The starting design is a 120-residue nanobody directed at the bacterial DNA replication protein DnaC. All structures and effects on binding described here come from prediction, and none from laboratory measurement.

Target sequence: MNENLSRTLRELRLGGMAETLEVRLQEASASKLTHLEFLELVLADESLVRGDRKIERGVRRAGFRDVRRLEDFDFAFNRSIDRAKVFELASGHFLRGAKDVLMCGPPGTGKSHLAQAIGHAVIRCGAVVYYRSIFDVVRDFLHDEAMGGEEKVLAKYLKPDLLIIDDMGMKQLPKRSGEYLFEIVMRRHEVRSTMMTTNRPLEDWGKLIGDVPSASAILDRFLQSAEIMKITGRSYRLKNAEKSSKGTKAPPGSTAETKE

Starting nanobody: DVQLVESGGGLVQAGGSLGLSCAASGTTISTYNMGWYRQAPGKQREMVATSLASGFTAYADSAKGRFTISRDNAKNTVYLQMNSLKPEDTAVYYCNYIRFLGPGRVEEYWGQGTQVTVSS

In silico complex, binder last:
């Protein structure tokens, strides 16, 4: 392939074309394609590459803690998880209605994996996703205070189609962080979707944020229309430990679980 | 312009089978999560089956074990094979995907639907 042509394609941001053009030229010669047919194929190649790059950029910008995909999740291990509901969320329809989602259940039951995997899946639909653990939220707020309280942090939380707040209740929020988070949730309500994961029972939700004065009102607003997924069952973290180590005592003939 | 065209519907006796197709034009389905939905008279549209772009699938409880979603990316087509059909499966069946074009800009793409009628 001509080096000047390759350079020109890359300068015009047609790197996808540059990567496939030599193969397409060989195919065109072998298949006797018309000039129009050839051009259509080469342009389709570029369009596909741009789509992939957009997805990759969206995944990077989301700030996921881990690369998680639904394909890697073991639904058979924990049958309390409604696979159909998870895939329905992954279709992205809940984002059109600005539907909020709460996943609650014991630690290690797959909530963070599913939240990130759903976020990854809707990015493929073109949605803008922002993922923050509760520790990230606290850090972002403290950093914003140090920089004089600029509103740029707020914009990052308000603009995404989907905001994922992971591990609610793993850390008691400082009062200011709690108030900031609840302002974000309130401003997003019925405008854009917010997804939260928590290991706290729904009944204890009001205590997750400590002494934040508006916590009850914000919780009521969020829960008013949120899709609530209660996830039970065994910890994925303990899955292999049970197979390889037997430190538990089970009653003879019992169907009770072997956990202590 | 994006167009989704369903076909393969019809009248079938309970216990029978039908294969639905959804041919797409103006888009490439290989990168999208595709779904089949149905709407019976007087009822809300409900999800029947979903295929992630990766090919992984999920089904509504009413469809598990009887229906199979598949895709042929070379033909730009999504299929729904329906076996062991029941009268309660009678509905208009739609294929669909959703696309975000920017912040707050959402496009839903639906086919015109194909009627499936299951007689007892």
């Amino acid at each position: 392939m001509n080096e000047n042509l390759s350079r020109t394609l890359r300068e015009l941001r047609l790197g996808g074309m540059a990567e496939t053009l030599e193969v397409r030229l060989q195919e065109a010669s072998a298949s006797k394609l018309t000039h129009l047919e050839f051009l259509e194929l080469v342009l389709a190649d570029e369009s596909l590459v741009r789509g992939d790059r957009k997805i990759e950029r969206g995944v990077r910008r989301a700030g996921f803690r881990d690369v998680r995909r639904l394909e890697d999740f073991d639904f058979a291990f924990n049958r309390s998880i409604d696979r159909a509901k998870v895939f329905e969320l992954a279709s992205g329809h809940f984002l059109r209605g600005a539907k909020d989602v709460l996943m609650c259940g014991p630690p290690g039951t797959g909530k963070s994996h599913l939240a990130q995997a759903i976020g990854h899946a809707v990015i493929r639909c073109g949605a803008v996703v922002y993922y923050r653990s509760i520790f990230d939220v606290v850090r972002d707020f403290l950093h914003d205070e140090a920089m004089g309280g600029e509103e740029k942090v707020l914009a990052k939380y308000l603009k995404p189609d989907l905001l994922i707040i992971d591990d609610m209740g793993m850390k008691q929020l400082p009062k200011r962080s709690g108030e900031y988070l609840f302002e974000i949730v309130m401003r997003r309500h019925e405008v854009r979707s917010t997804m939260m994961t928590t290991n706290r029972p729904l009944e204890d939700w009001g205590k997750l944020i400590g002494d934040v004065p508006s916590a009850s009102a914000i919780l009521d607003r969020f829960l008013q229309s949120a899709e609530i997924m209660k996830i039970t069952g065994r910890s994925y973290r303990l899955k292999n430990a049970e197979k390889s180590s037997k430190g538990t005592k089970a009653p003879p003939g019992s169907t009770a679980e072997t956990k202590e | 312009d994006v167009q989704l065209v369903e076909s393969g519907g019809g009248l079938v006796q309970a216990g029978g089978s039908l294969g639905l197709s959804c041919a797409a034009s103006g888009t490439t389905i290989s990168t999208y999560n595709m779904g089949w939905y149905r709407q019976a008279p007087g009822k809300q549209r409900e999800m029947v089956a979903t295929s992630l772009a990766s090919g992984f699938t999920a089904y509504a409880d009413s469809a598990k074990g009887r229906f199979t979603i598949s895709r042929d990316n070379a033909k730009n087509t999504v299929y729904l094979q329906m076996n062991s059909l029941k009268p309660e499966d009678t509905a208009v069946y739609y294929c669909n995907y959703i696309r975000f074009l920017g912040p707050g800009r959402v496009e839903e793409y639906w086919g015109q639907g194909t009627q499936v009628t299951v007689s007892s």

Residues are numbered sequentially along each chain, not by an antibody scheme. The nanobody's CDR2 lies against a helical patch formed by target L70, E71, R83 and F87. CDR3 runs from target H93 and R96 to the C125–A127 segment and D161. Framework residues also take part, with binder M47 against target A84 and E88, and binder Y37 and W110 at target H93. Each variant is compared with the parent sequence, meaning the best design up to that point.

## Variant 1: I98A

Binder I98, in CDR3, packs against target G92, H93 and C125. Shortening it to alanine gives a variant that scores far below the parent sequence. The complex can no longer be modelled with confidence, so no new contacts can be assigned. A lone methyl group probably leaves too much of this part of the interface unfilled.

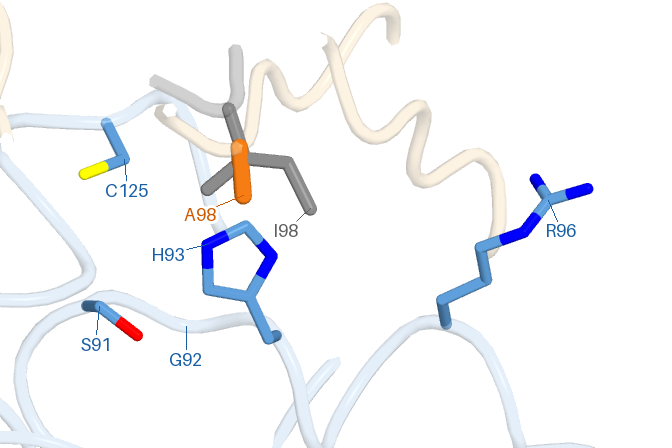
I98A near target G92, H93 and C125, with the old side chain in gray, the new one in orange and target residues in blue. These views use one predicted model apiece and draw its polar contacts as dashes; the text counts only contacts that most of the models share.

## Variant 2: I98V

Valine keeps the branched shape of binder I98 but offers one carbon fewer to target G92, H93 and C125. This variant is predicted to bind better and becomes the parent sequence. V98 still touches G92 and H93 and exchanges C125 for S91, although binder E108 loses its salt bridge to target R96. Valine may supply the packing that alanine lacks while fitting more easily than isoleucine.

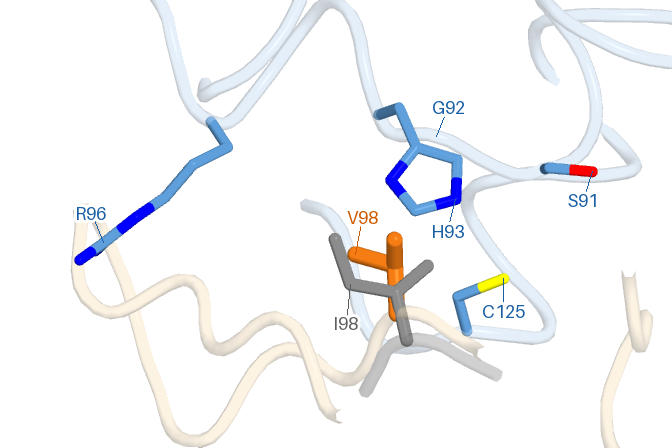
I98V beside target S91, G92, H93 and C125.

## Variant 3: N96Y

Binder N96, at the base of CDR3, hydrogen-bonds to target H93 and rests against it. With tyrosine in its place, the design falls far behind in the prediction, and no reliable binding arrangement emerges. Several binder side chains already surround H93, so an aromatic ring plausibly crowds the site while also removing the asparagine's hydrogen bond.

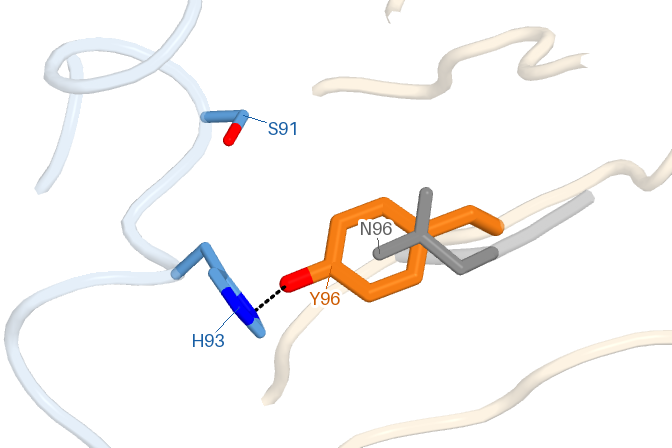
N96Y with target S91 and H93.

## Variant 4: G104F

G104 in the binder's CDR3 uses its backbone to hydrogen-bond to target D161. The phenylalanine variant is predicted to bind much worse than the parent sequence. Its placement on the target is too uncertain to interpret. Glycine permits close approach and unusual backbone angles, and a bulky side chain could interfere with either.

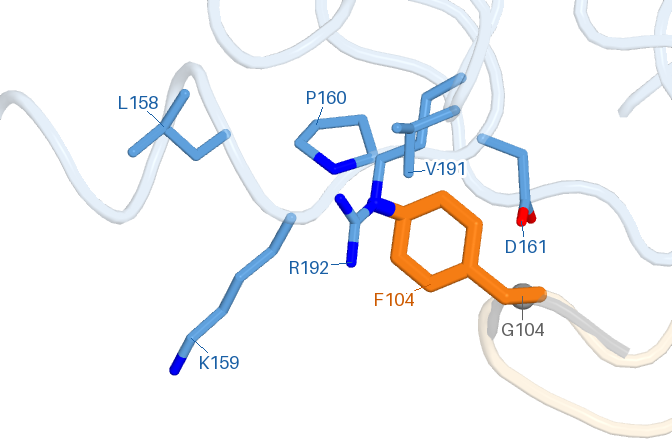
G104F among target residues including K159, D161 and R192.

## Variant 5: G104S

Serine is a much smaller addition at binder G104, the backbone partner of target D161. The variant scores below the parent sequence, though less severely than G104F. S104 keeps the bond to D161 and adds one to target R192, so the contacts do not explain the decline. Together, the two mutations suggest that the loop benefits from glycine's conformational freedom.

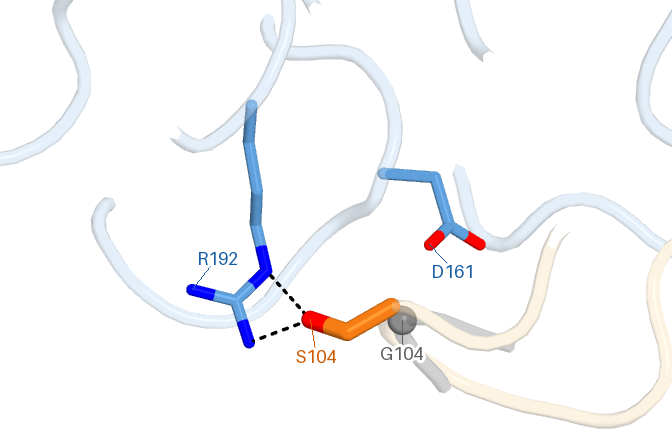
G104S with target D161 and R192.

## Variant 6: F56L

In CDR2, binder F56 lies against target E71 and F87. Replacing it with leucine comes out ahead in the prediction, and the mutation joins I98V in the parent sequence. L56 retains both neighbors and also reaches target L70. A flexible aliphatic side chain seems to fit the hydrophobic L70–F87 surface better than a flat ring does.

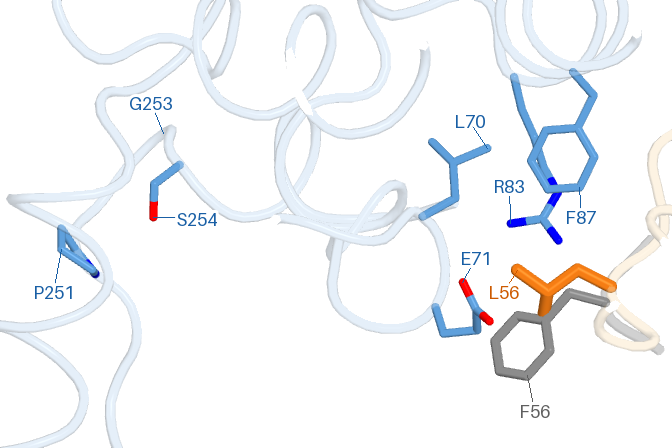
F56L beside target L70, E71, R83 and F87.

## Variant 7: F100S

Binder F100 in CDR3 spreads across target L95, C125, G126, A127 and D161. The much smaller, polar serine scores above the parent sequence and is carried forward with I98V+F56L.

S100 gives up L95 but stays against G126 and A127. It forms a backbone-to-backbone hydrogen bond with C125, as F100 does in the starting design, and further hydrogen bonds with D161 and the G126 backbone. Elsewhere in the loop, binder P103 now meets target V128, binder V106 meets target D161, and binder E107 forms a salt bridge with target R96. A hydroxyl probably suits the exposed backbone and carboxylate here, and removing the ring may let CDR3 settle closer.

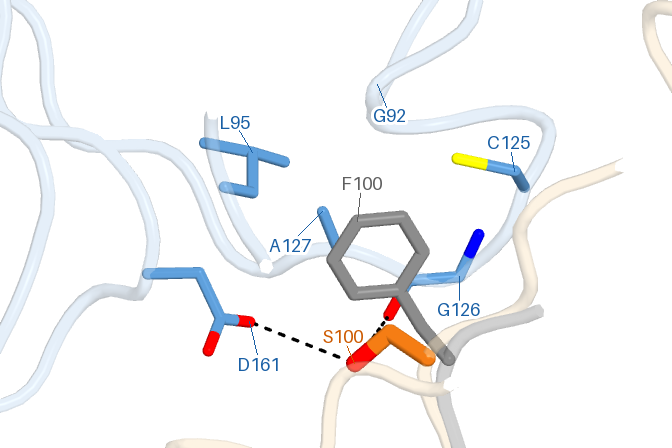
F100S with target L95, C125, G126, A127 and D161.

## Variant 8: T57A

Binder T57 in CDR2 hydrogen-bonds to target R83 through its backbone. The alanine variant scores about level with the parent sequence and is not retained. A57 makes the same bond, which likely explains why the side chain can be trimmed. Binder P103 loses contact with target V128 at no evident cost.

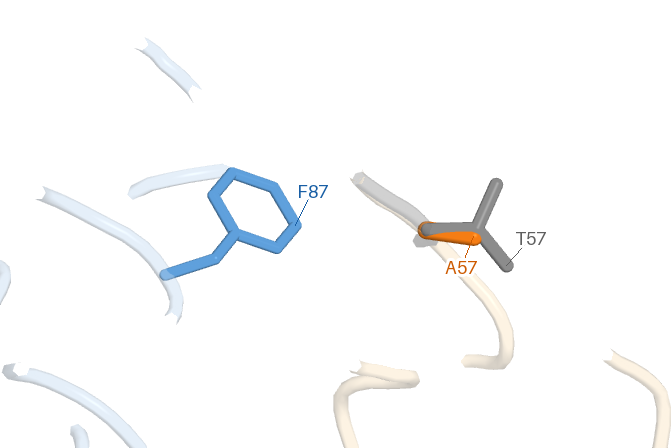
T57A with target F87.

## Variant 9: S54G

Glycine removes the side chain of binder S54, a CDR2 residue that touches and hydrogen-bonds to target E71. Predicted binding is essentially unchanged, and the parent sequence stands. G54 only grazes E71. Meanwhile, binder N33 gains a hydrogen bond to the backbone of target A121, and binder Y37 stops packing against target E88. The bond to E71 appears dispensable, or its loss is offset by these shifts.

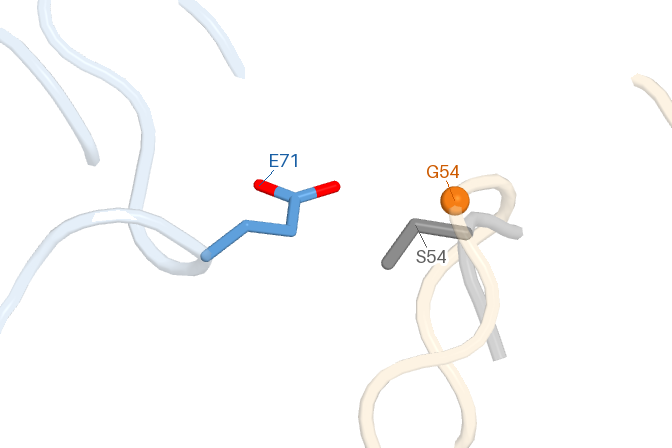
S54G next to target E71.

## Variant 10: R99P

Binder R99 in CDR3 makes only marginal contact with target C125. Proline at this position is predicted to bind worse. P99 is equally peripheral, but packing is lost between binder Y37 and target E88, binder P103 and target V128, and binder E108 and target H93. A hydrogen bond gained from Y37 to H93 does not compensate. Proline restricts the backbone and removes its amide hydrogen, so it may distort the loop between V98 and S100.

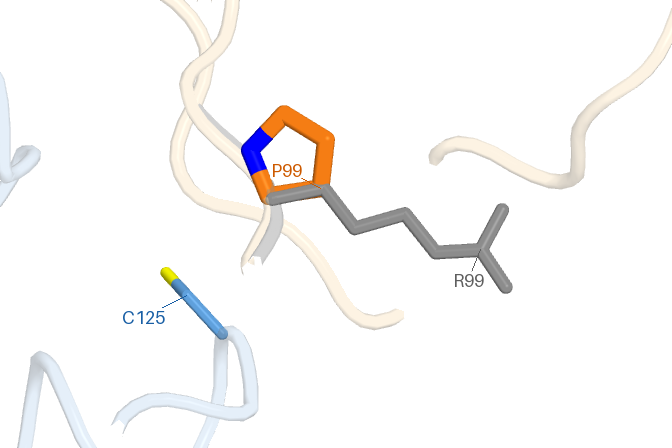
R99P near target C125.

## Variant 11: P103D

Binder P103 in CDR3 rests on target V128. Aspartate comes out neither ahead nor behind in the prediction and is not adopted. D103 bonds to target R192 through its backbone, and binder Y37 gains a hydrogen bond to target H93. In exchange, binder N96 no longer packs against H93, binder S100 loses its bond to target G126, and binder V106 leaves target D161. The gains and losses apparently balance.

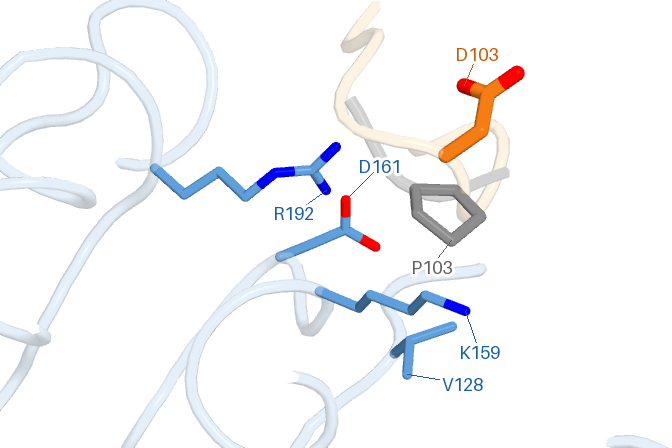
P103D with target V128, K159, D161 and R192.

## Variant 12: V98E

Glutamate introduces a charge at binder V98, which sits against target S91, G92 and H93. The variant scores about the same as the parent sequence, so valine stays. E98 touches and hydrogen-bonds to H93 and forms a salt bridge with target R96, but the nanobody binds in a different pose. Position 98 therefore need not be hydrophobic, although the tie may reflect an alternative arrangement more than an equivalent local fit.

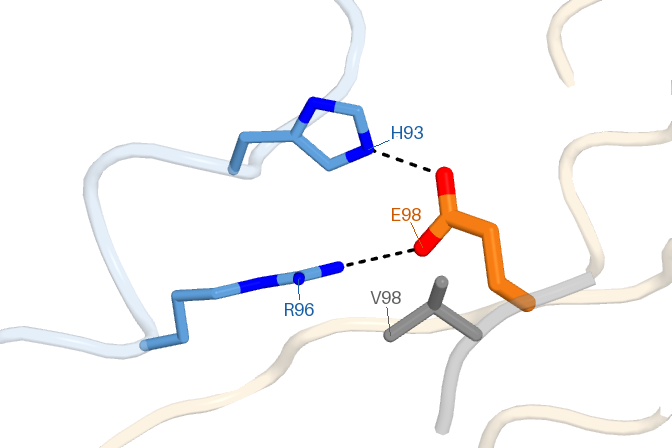
V98E with target H93 and R96, the old binder superimposed on the new pose.

## Variant 13: A58N

Binder A58 in CDR2 packs against target R83 and F87. With asparagine here, the design comes out behind in the prediction. N58 still touches F87 but trades packing on R83 for a hydrogen bond. Binder Y37 loses its packing and hydrogen bond with target E88, and binder V98 loses target S91, while hydrogen bonds appear from binder N33 to the target A121 backbone and from Y37 to target H93. A polar amide may be a poor match for the F87 ring and the aliphatic stem of R83.

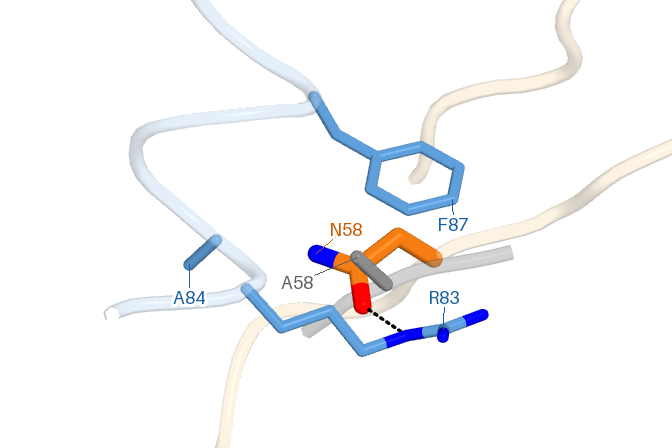
A58N with target R83, A84 and F87.

## Variant 14: A58Y

Tyrosine places a large ring where binder A58 meets target R83 and F87. The prediction shows no clear difference, and the parent sequence is kept. Y58 packs against both residues and target A84, and hydrogen-bonds to the A84 backbone. Binder N33 and Y37 gain the same bonds as in A58N, while Y37 again loses target E88 and also stops packing on target H93. Since tyrosine is tolerated despite similar shifts, preserving nonpolar packing probably matters more than size here.

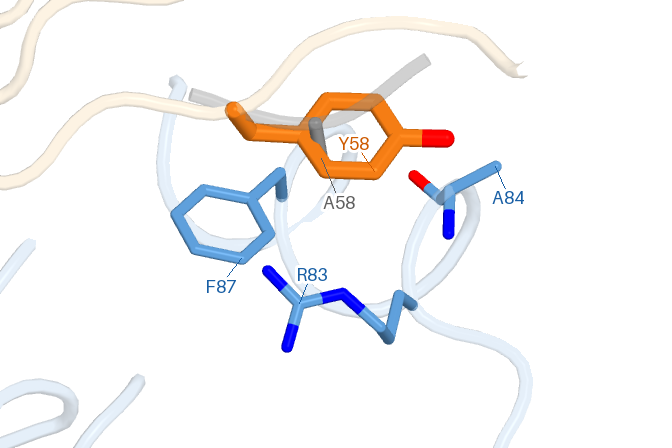
A58Y with target R83, A84 and F87.

## Final design and target preferences

The best design is F56L+I98V+F100S. It scores far above the starting nanobody, and its interface is predicted with confidence.

Final nanobody: DVQLVESGGGLVQAGGSLGLSCAASGTTISTYNMGWYRQAPGKQREMVATSLASGLTAYADSAKGRFTISRDNAKNTVYLQMNSLKPEDTAVYYCNYVRSLGPGRVEEYWGQGTQVTVSS

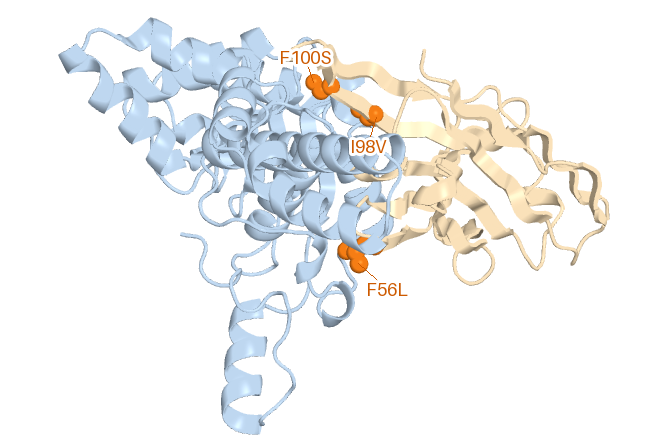
The final complex, with the target in pale blue, the binder in pale orange and the mutated side chains as orange spheres.

On the target's L70, R83 and F87 patch, the predictions favor nonpolar packing from CDR2: leucine at binder position 56, and alanine or tyrosine at 58. The side chains at binder positions 54 and 57 appear to matter little.

Around target H93, they favor asparagine at binder position 96 and valine at 98, with glutamate comparable only in another pose. At target C125–A127 and D161, they favor a small hydrogen-bonding serine at binder position 100 and glycine at 104, while 103 accepts proline or aspartate.

The changes to avoid, according to the predictions, are an aromatic ring at binder position 96 or 104, alanine at 98 and, less severely, serine at 104, proline at 99 and asparagine at 58. An added hydrogen bond does not by itself improve predicted binding, and each favored mutation replaces a large hydrophobic side chain with a smaller one that still reaches the target.